# Side-chain swaps in a minibinder against a Flavobacterium DUF6443 protein

The target is a DUF6443 domain-containing protein from an unclassified Flavobacterium.

Target sequence: MRKILYLLLLLPILAIAQSPDQNWIKTKTYKEPTLNALVTPTPVQAVTQVSYFDGLGRSIQQVAHAQSNTGKDIITHIEYDAFGRPAKEFLPYANQSASLNFNASANSDLLGFYNTNGYEDTINPYSQKQFEASPLNRVLKQAAPGNAWSMGSGKEIKFDYKLNEQSDLVYKFVADRQFDTANMVYNYTLVCQGYHPNSTVYKSIVRDENWTTS

Starting binder sequence: MKKKELELPGAELEVEYPNGRRRVFAYVYDRSSPDEPPFPKEIEVHSPNPKNFVKIIRKNSEAVREALRLALES

A model of the two together, with the target as the first chain:
Amino acid sequence: MRKILYLLLLLPILAIAQSPDQNWIKTKTYKEPTLNALVTPTPVQAVTQVSYFDGLGRSIQQVAHAQSNTGKDIITHIEYDAFGRPAKEFLPYANQSASLNFNASANSDLLGFYNTNGYEDTINPYSQKQFEASPLNRVLKQAAPGNAWSMGSGKEIKFDYKLNEQSDLVYKFVADRQFDTANMVYNYTLVCQGYHPNSTVYKSIVRDENWTTS
Amino acid sequence: MKKKELELPGAELEVEYPNGRRRVFAYVYDRSSPDEPPFPKEIEVHSPNPKNFVKIIRKNSEAVREALRLALES
Repeated sequence: MRKILYLLLLLPILAIAQSPDQNWIKTKTYKEPTLNALVTPTPVQAVTQVSYFDGLGRSIQQVAHAQSNTGKDIITHIEYDAFGRPAKEFLPYANQSASLNFNASANSDLLGFYNTNGYEDTINPYSQKQFEASPLNRVLKQAAPGNAWSMGSGKEIKFDYKLNEQSDLVYKFVADRQFDTANMVYNYTLVCQGYHPNSTVYKSIVRDENWTTS
Repeated sequence: MKKKELELPGAELEVEYPNGRRRVFAYVYDRSSPDEPPFPKEIEVHSPNPKNFVKIIRKNSEAVREALRLALES
């Protein structure tokens, strides 16, 4: 009896699994109260997403079930550079199916999707990051999608990483706790201790894509 | 300081081996209000390779790790 029951529990899972040879996490977020998990919820009943992973446990594709105007999957393709960093962040695109399956041709399908009249013949449908050489992997520049904003155009968002200076006027606050013996309660005050001294706080400077001089 | 002890269904972690493959199935309750039925969040982790399965959980499954934390603290 128990052995037959275990076999019965395995059969339904086999019938509904997408891309069984891939590594994935499927998330169903229900839009309605439910006492029981639904095997195949409709898009009205739940938001279903599958994240696909490579052999290193890194995300390589995200699939949003049936989210396009025509009820097709929305796919986000993810790539990594030779140092394992996500230098390009691709725009999502509408697939031709709603299967939740992994699309092994996602890069070429993505490029073909945007290089059409409806999307102004966009040839670089991704943002691109340039990283520092250091192990901190901080972003030095970020280019927006579109040929006019590409890496090397001069219209990148630029980041500088510096320690604070006294002229930055970064306030230092601490929480001070006092026990009120008359009322047997703790009281809290926020105490300003002046500014952080030079070179004691990291700061990030962001220059947007319209930055030309400063 | 008040103690807030609500008996909420936290998470259920289930290991299934369909087709001889390993996976972890987590069913995490996500509550919009303590006075209303939760909208459940179902999370299924799948990998045909046991090494990849462990890597995926460690790197990417915050919901599964949170469910385990809640179960161990109850």

Nothing here is measured: every structure and every effect on binding is a computed prediction.

## Round 1: F39E and I43D

If you make F39E and I43D in this binder, predicted binding drops sharply, so both are set aside. In the starting design, loop residue F39 rests against the target's K31, E32 and P33, while I43, on binder strand 4, only grazes target residues I25 to T27. The variant cannot be placed reliably, so its contacts are unknown. Each swap replaces a hydrophobic side chain with an acid, which could cost packing or unsettle the binder's fold.

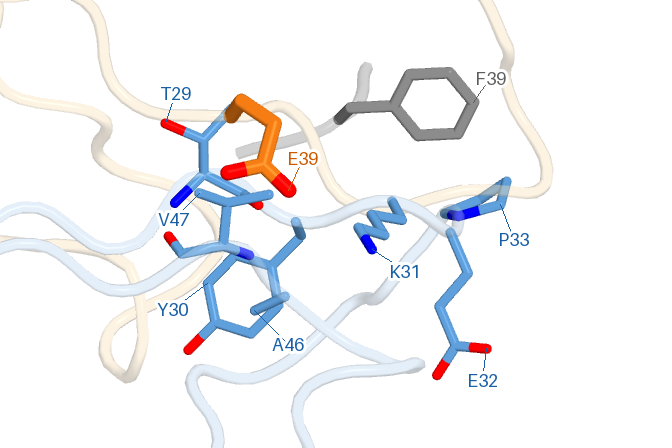
F39E near target K31, E32 and P33, with the variant laid onto the earlier pose; in close-ups the old side chain is gray, the new one orange and target residues blue. These views use one predicted model apiece and draw its polar contacts as dashes; the text counts only contacts that most of the models share.

## Round 2: R21F and F39Y

For R21F with F39Y, predicted affinity is essentially flat, and the starting design stays. Loop residue R21 hardly reaches the target's P20, and F21 finds no lasting partner. The pose shifts, with Y39 still lying against target E32 and P33 but no longer K31. Tyrosine keeps the aromatic ring, which plausibly preserves most of the fit.

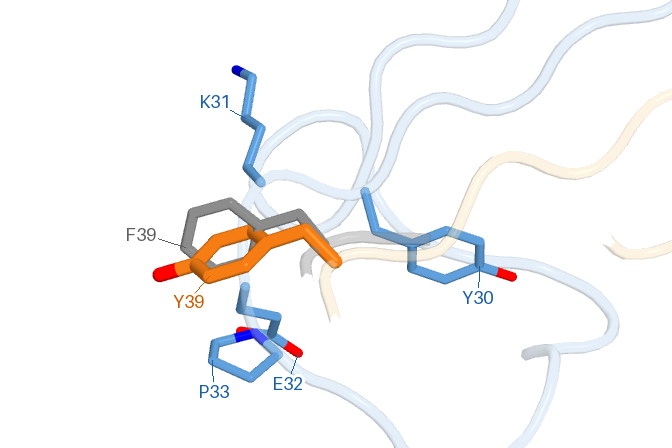
F39Y with target Y30, K31, E32 and P33.

## Round 3: R23Q and H46Q

R23Q with H46Q probably impairs predicted binding, and neither is kept. The binder's R23, on strand 3, touches target I13. H46, on strand 4, pairs its backbone with target W24, lies against that residue and hydrogen bonds to the backbone of target P20. The variant has no dependable pose. Glutamine lacks both arginine's reach and histidine's ring, and either loss could matter.

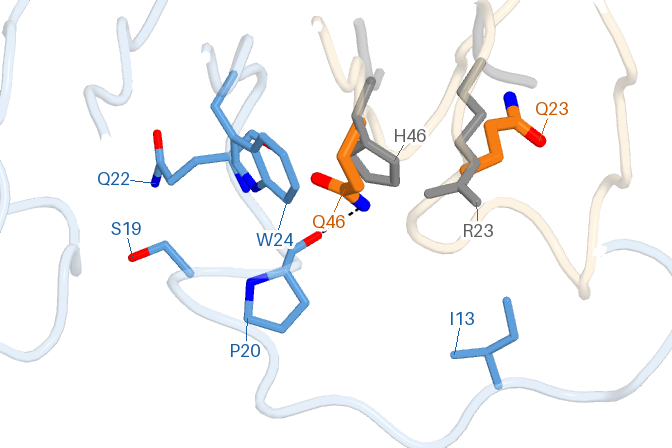
R23Q and H46Q with target I13, P20 and W24.

## Round 4: F39Y and E42V

In this model, F39Y with E42V appears to leave the binder better at binding, and the pair becomes the best design so far. Y39 covers target K31, E32 and P33, as phenylalanine did. On strand 4, E42 had a salt bridge to target K28 and a hydrogen bond to target Y30; V42 retains only the backbone pairing with K28. The pose shifts, and binder P38 gains contact with target L35.

The salt bridge is evidently dispensable in this model. Valine favors strand geometry and may steady the pairing, although neither swap is tested alone.

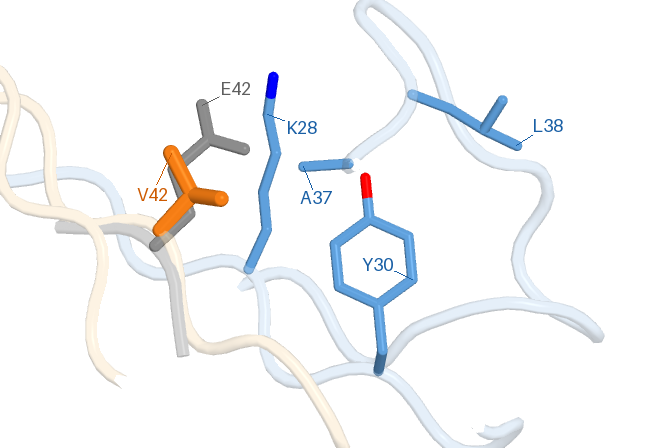
E42V with target K28, Y30, A37 and L38.

## Round 5: V28I and N52E

The V28I and N52E variant is predicted to bind more tightly than the best design so far, and takes its place. Binder position 28, on strand 3, has no consistent target contact with either side chain. On helix 1, N52 simply touches target N23, whereas E52 hydrogen bonds to it and lies against target G55. Binder H46 also trades its hydrogen bond to target P20 for bonds to the Q22 backbone and W24.

A longer acidic side chain suits the amide of N23 and may explain the gain, but an effect of I28 within the binder remains possible.

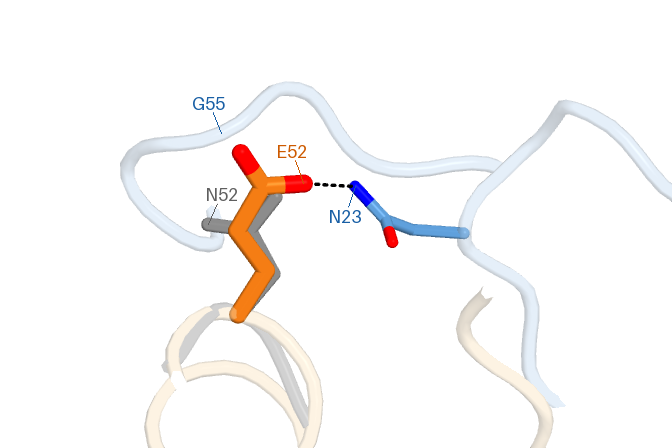
N52E with target N23 and G55.

## Round 6: E44I and K59N

Engineered into the best design so far, E44I and K59N greatly loosen predicted binding and are dropped. E44, on strand 4, lies against target W24 and pairs its backbone with target K26. K59, on helix 1, hydrogen bonds to the backbone of target L56 and touches G57. No reliable pose emerges for the variant. Asparagine may be too short to do the lysine's job, or branched isoleucine may fit poorly beside W24.

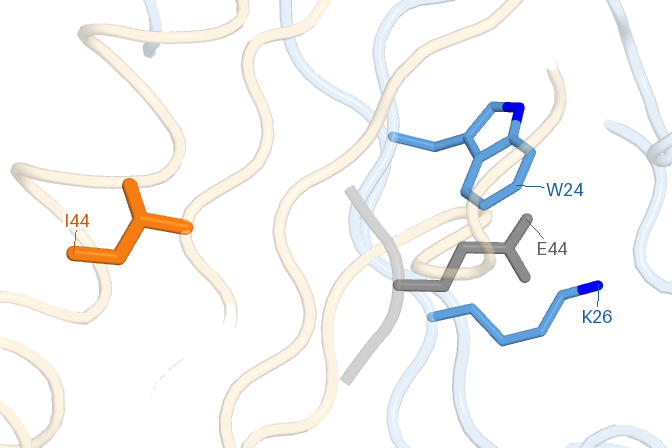
E44I near target W24 and K26, with the variant laid onto the earlier pose.

## Round 7: Y29H and K41R

If you make Y29H and K41R, predicted binding stays about where it is, and neither is adopted. In the best design so far, strand 3 residue Y29 hydrogen bonds to the backbone of target L35 and touches L35 and A37. The smaller H29 loses these contacts. On strand 4, R41 meets target T27 just as lysine does. The tyrosine's contacts may be worth little, unless arginine offsets their loss.

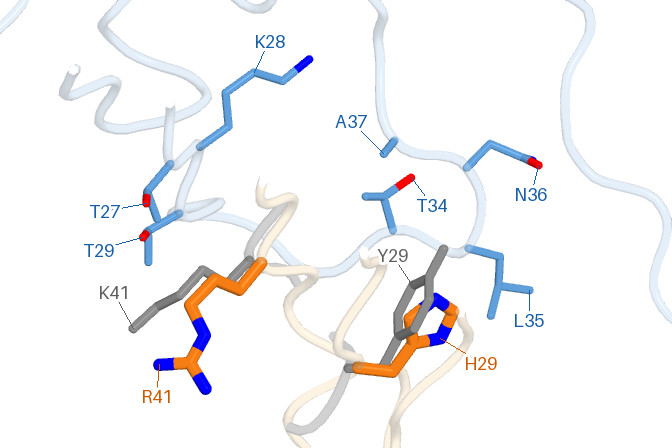
Y29H and K41R with target T27, T29, L35 and A37.

## Round 8: Y39S and I43D

For Y39S with I43D, predicted affinity is far down, so both are discarded. Serine only brushes target P33, where the tyrosine spans K31 to P33. Binder Y29 also loses target L35, and binder P38 loses its backbone pairing with target T34. D43 gains a hydrogen bond to target T27 and contact with I25, but these do not rescue the design.

As in round 1, removing the ring at 39 comes together with I43D, so their costs cannot be separated.

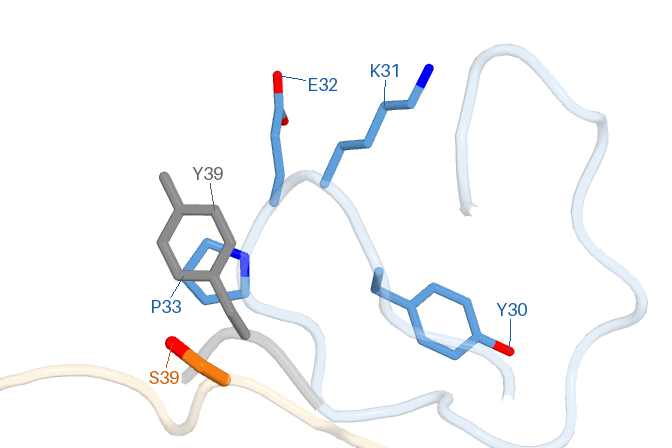
Y39S with target K31, E32 and P33.

## Round 9: P48K and K55G

P48K with K55G probably weakens modelled binding, and the pair is not kept. P48, in the loop after strand 4, touches target D21. K48 adds contact with target Q22 and a hydrogen bond from its backbone to N23. On helix 1, G55 gives up the lysine's contact with target L56. That loss, or the flexibility from removing a proline and putting glycine in a helix, may outweigh the new contacts.

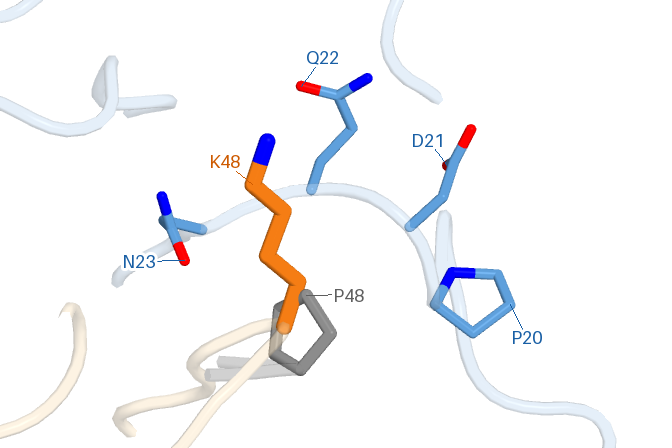
P48K with target D21, Q22 and N23.

## Round 10: S47H and E52D

In this model, S47H with E52D appears to leave the binder much worse at binding, and both are dropped. Loop residue S47 and helix residue E52 each hydrogen bond to target N23. The variant's position on the target is uncertain. Histidine may crowd the space that serine fits, while aspartate may fall short of N23.

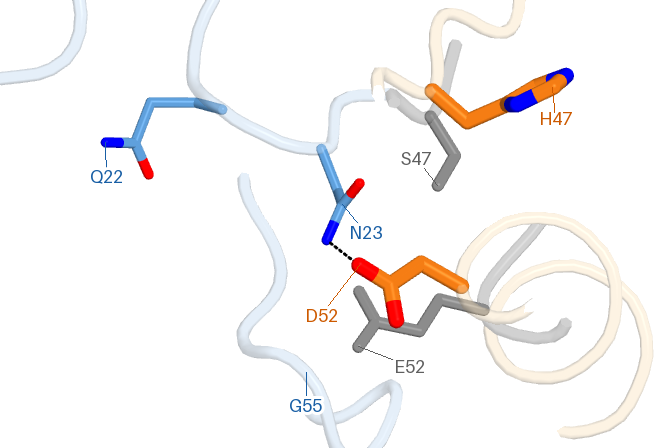
S47H and E52D with target Q22, N23 and G55.

## Round 11: P48Q and S61V

The P48Q and S61V variant is expected to bind less tightly than the best design so far, which stays. Q48 moves from the proline's partner, target D21, to target P20, hydrogen bonding to its backbone. Position 61, in the loop after helix 1, only skims target I25 with either side chain. Elsewhere, binder Y27 gains target A37 while binder Y29 loses L35.

Both replacements of P48 add a hydrogen bond yet fare worse. Proline's rigidity may matter, though each comes with a second swap.

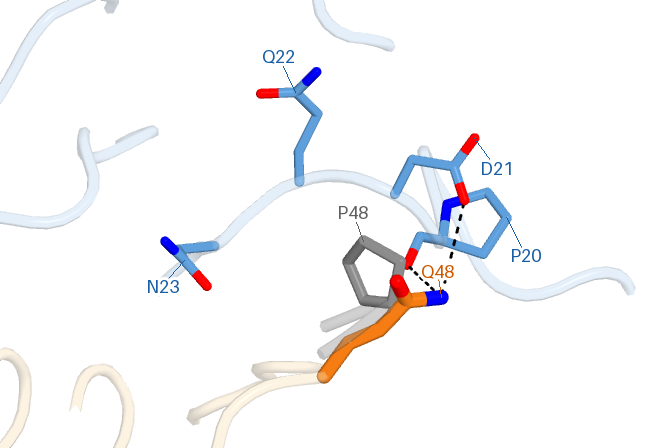
P48Q with target P20, D21 and N23.

## Round 12: S47N and N60A

Introduced into the best design so far, S47N and N60A sharply weaken predicted binding, so neither goes forward. S47 hydrogen bonds to target N23. N60, on helix 1, rests against target F53 and hydrogen bonds to the backbone of target G57. The variant yields no trustworthy pose. Alanine cannot supply a side-chain hydrogen bond, and asparagine, like histidine, may be too large at 47.

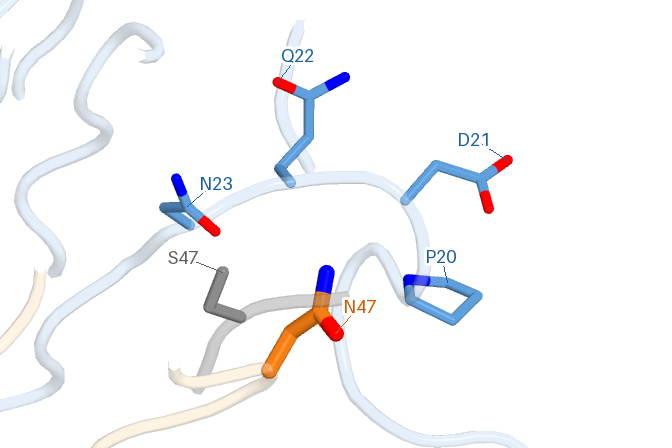
S47N with target P20, Q22 and N23.

## Round 13: H46F and E73N

If you make H46F and E73N, predicted binding holds roughly steady, and the best design so far is retained. F46 keeps the histidine's contact with target P20 and W24 and its backbone pairing with W24, but loses the other hydrogen bonds to Q22 and W24. Position 73, on helix 2, stays off the target. A flat ring therefore seems to matter more at 46 than polar atoms do.

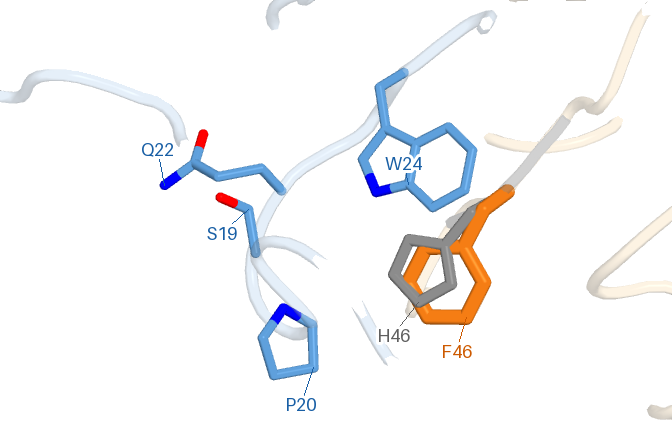
H46F with target P20, Q22 and W24.

## Round 14: Y39N and H46M

For Y39N with H46M, predicted affinity is down, and the pair is set aside. N39 touches only target P33, leaving K31 and E32. M46 still meets and pairs with target W24, but loses P20 and the histidine's extra hydrogen bonds. Binder Y29 and P38 also come away from target L35. Both swaps remove a ring, so reduced packing is a likely cause, at either position or both.

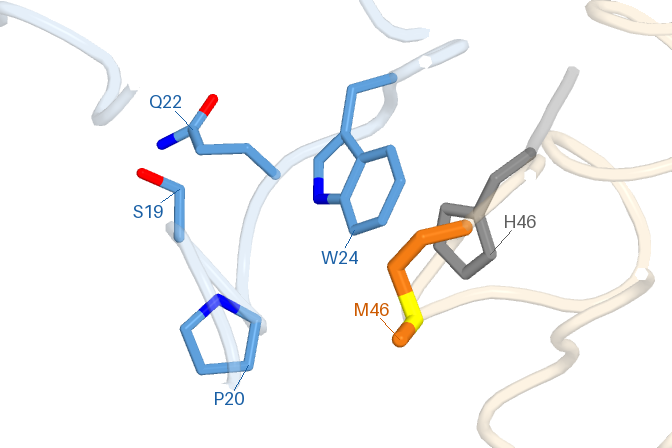
H46M with target P20, Q22 and W24.

## Round 15: E12D and P18E

E12D with P18E probably improves binding, by a large predicted margin, and the pair becomes the best design so far. Both positions belong to binder strand 2, and neither holds a target contact before or after. The contacts do not explain this result. Replacing proline might let the strand fold more regularly, and the added negative charge could contribute, but both ideas are conjecture.

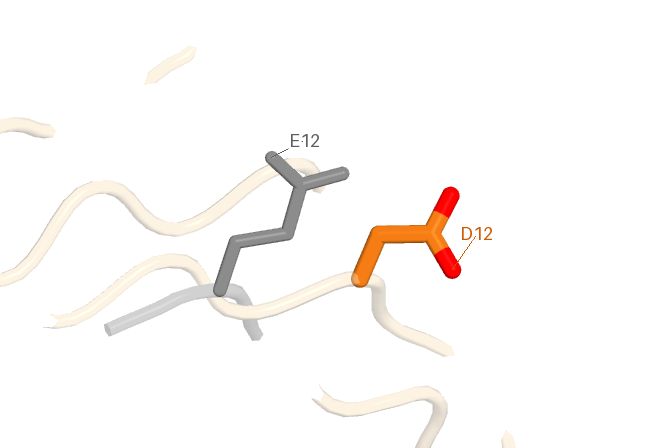
E12D, with the old binder laid onto the new pose and no target residue near enough to draw.

## Round 16: P37V and P38L

In this model, P37V with P38L appears to leave the binder far worse at binding, and neither is kept. In the binder's loop, P37 rests on target P33, while P38 pairs its backbone with target T34 and touches L35. V37 merely grazes T34 and L35; L38 touches P33 and L35 but loses the pairing. The pose shifts, with binder Y39 leaving target K31 and binder Y29 losing its L35 packing and its hydrogen bond to A37. The prolines likely hold this loop in a shape that matches the target's.

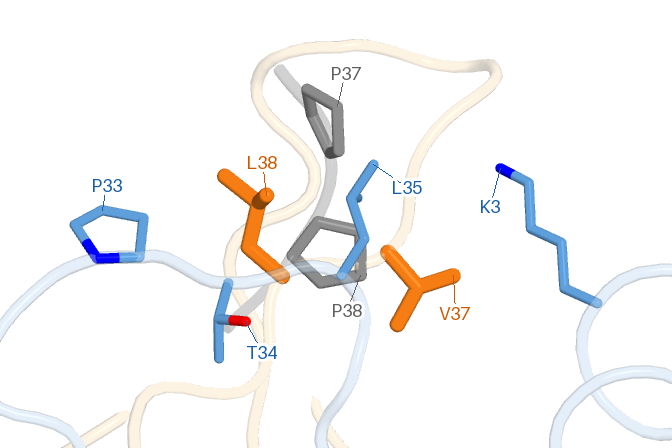
P37V and P38L with target P33, T34 and L35, with the old binder laid onto the new pose.

## Round 17: P37V and P40K

The P37V and P40K variant should, by prediction, bind less tightly than the best design so far, so it is dropped. V37 again leaves target P33. In the same loop, K40 keeps the backbone pairing with target Y30 but loses the proline's snug contact with Y30, T34 and A37. Binder P38 loses its pairing with T34, and new contacts with P33 and L35 do not compensate. This again suggests that the loop needs compact, rigid residues, though P37V is common to both rounds and could account for much of the loss.

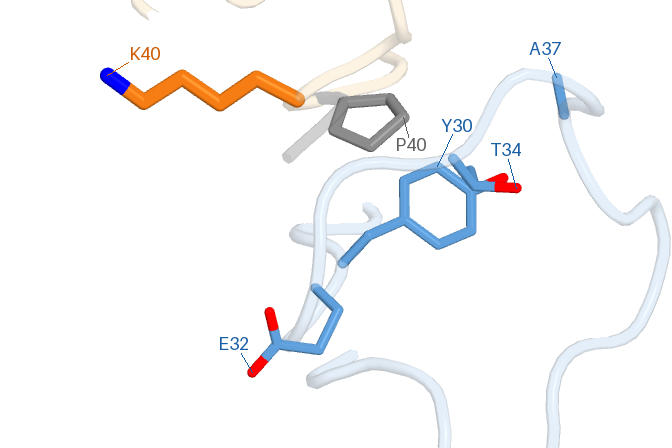
P40K with target Y30, T34 and A37.

## Round 18: K41Y and N60H

Built into the best design so far, K41Y and N60H greatly loosen predicted binding, and both are discarded. Y41 keeps contact with target T27 and adds T29. H60 retains the asparagine's contact with target F53 and its hydrogen bond to the G57 backbone. Binder Y29 moves from target L35 toward N36. Such modest changes do not explain so large a drop.

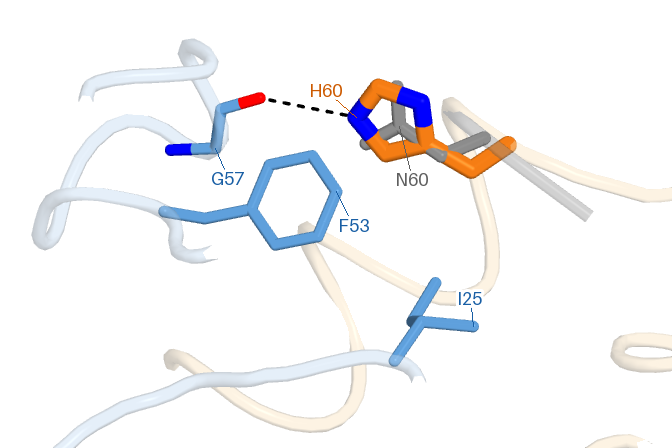
N60H with target I25, F53 and G57, with the old binder laid onto the new pose.

## What this target wants from a binder

The best design overall comes from round 15 and carries E12D, P18E, V28I, F39Y, E42V and N52E. It is predicted to bind far better than the start, with a confidently modelled interface.

Final binder sequence: MKKKELELPGADLEVEYENGRRRVFAYIYDRSSPDEPPYPKVIEVHSPNPKEFVKIIRKNSEAVREALRLALES

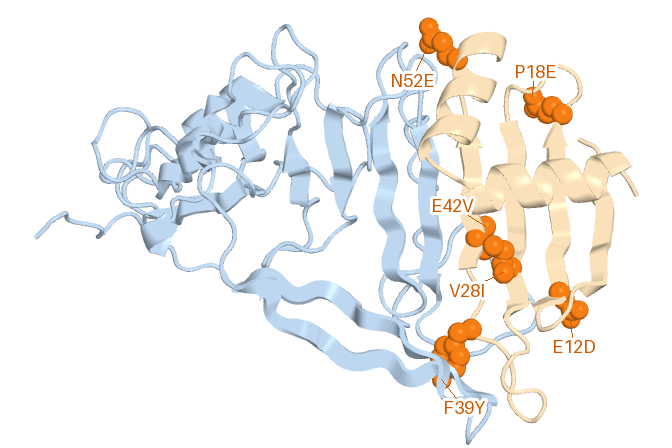
The final complex, with the target pale blue, the binder pale orange and side chains that differ from the start as orange spheres.

The predictions favor backbone pairing along the target's strand, joining binder positions 40, 42, 44 and 46 to target Y30, K28, K26 and W24. Valine serves at 42 without a salt bridge. Position 46 suits a ring, histidine or phenylalanine, against target P20 and W24. The better designs keep E44, and lysine or arginine at 41.

Against target Y30 to A37, the predictions favor binder prolines at 37, 38 and 40, with an aromatic residue at 39. Around target N23, they favor a small S47, a rigid P48 and the longer acid E52. Binder K55, I56, K59 and N60 complete the interface around target F53, L56 and G57.

Swaps to avoid, on these predictions, are those that remove the ring at 39 or the interface prolines, put an acid at 43, enlarge 47, shorten the contacting side chains of helix 1, or combine bulky rings at 41 and 60. All are tested in pairs, so individual assignments remain tentative. Extra contacts alone do not ensure a better prediction, and the largest predicted gain comes from D12 and E18 together, away from the interface.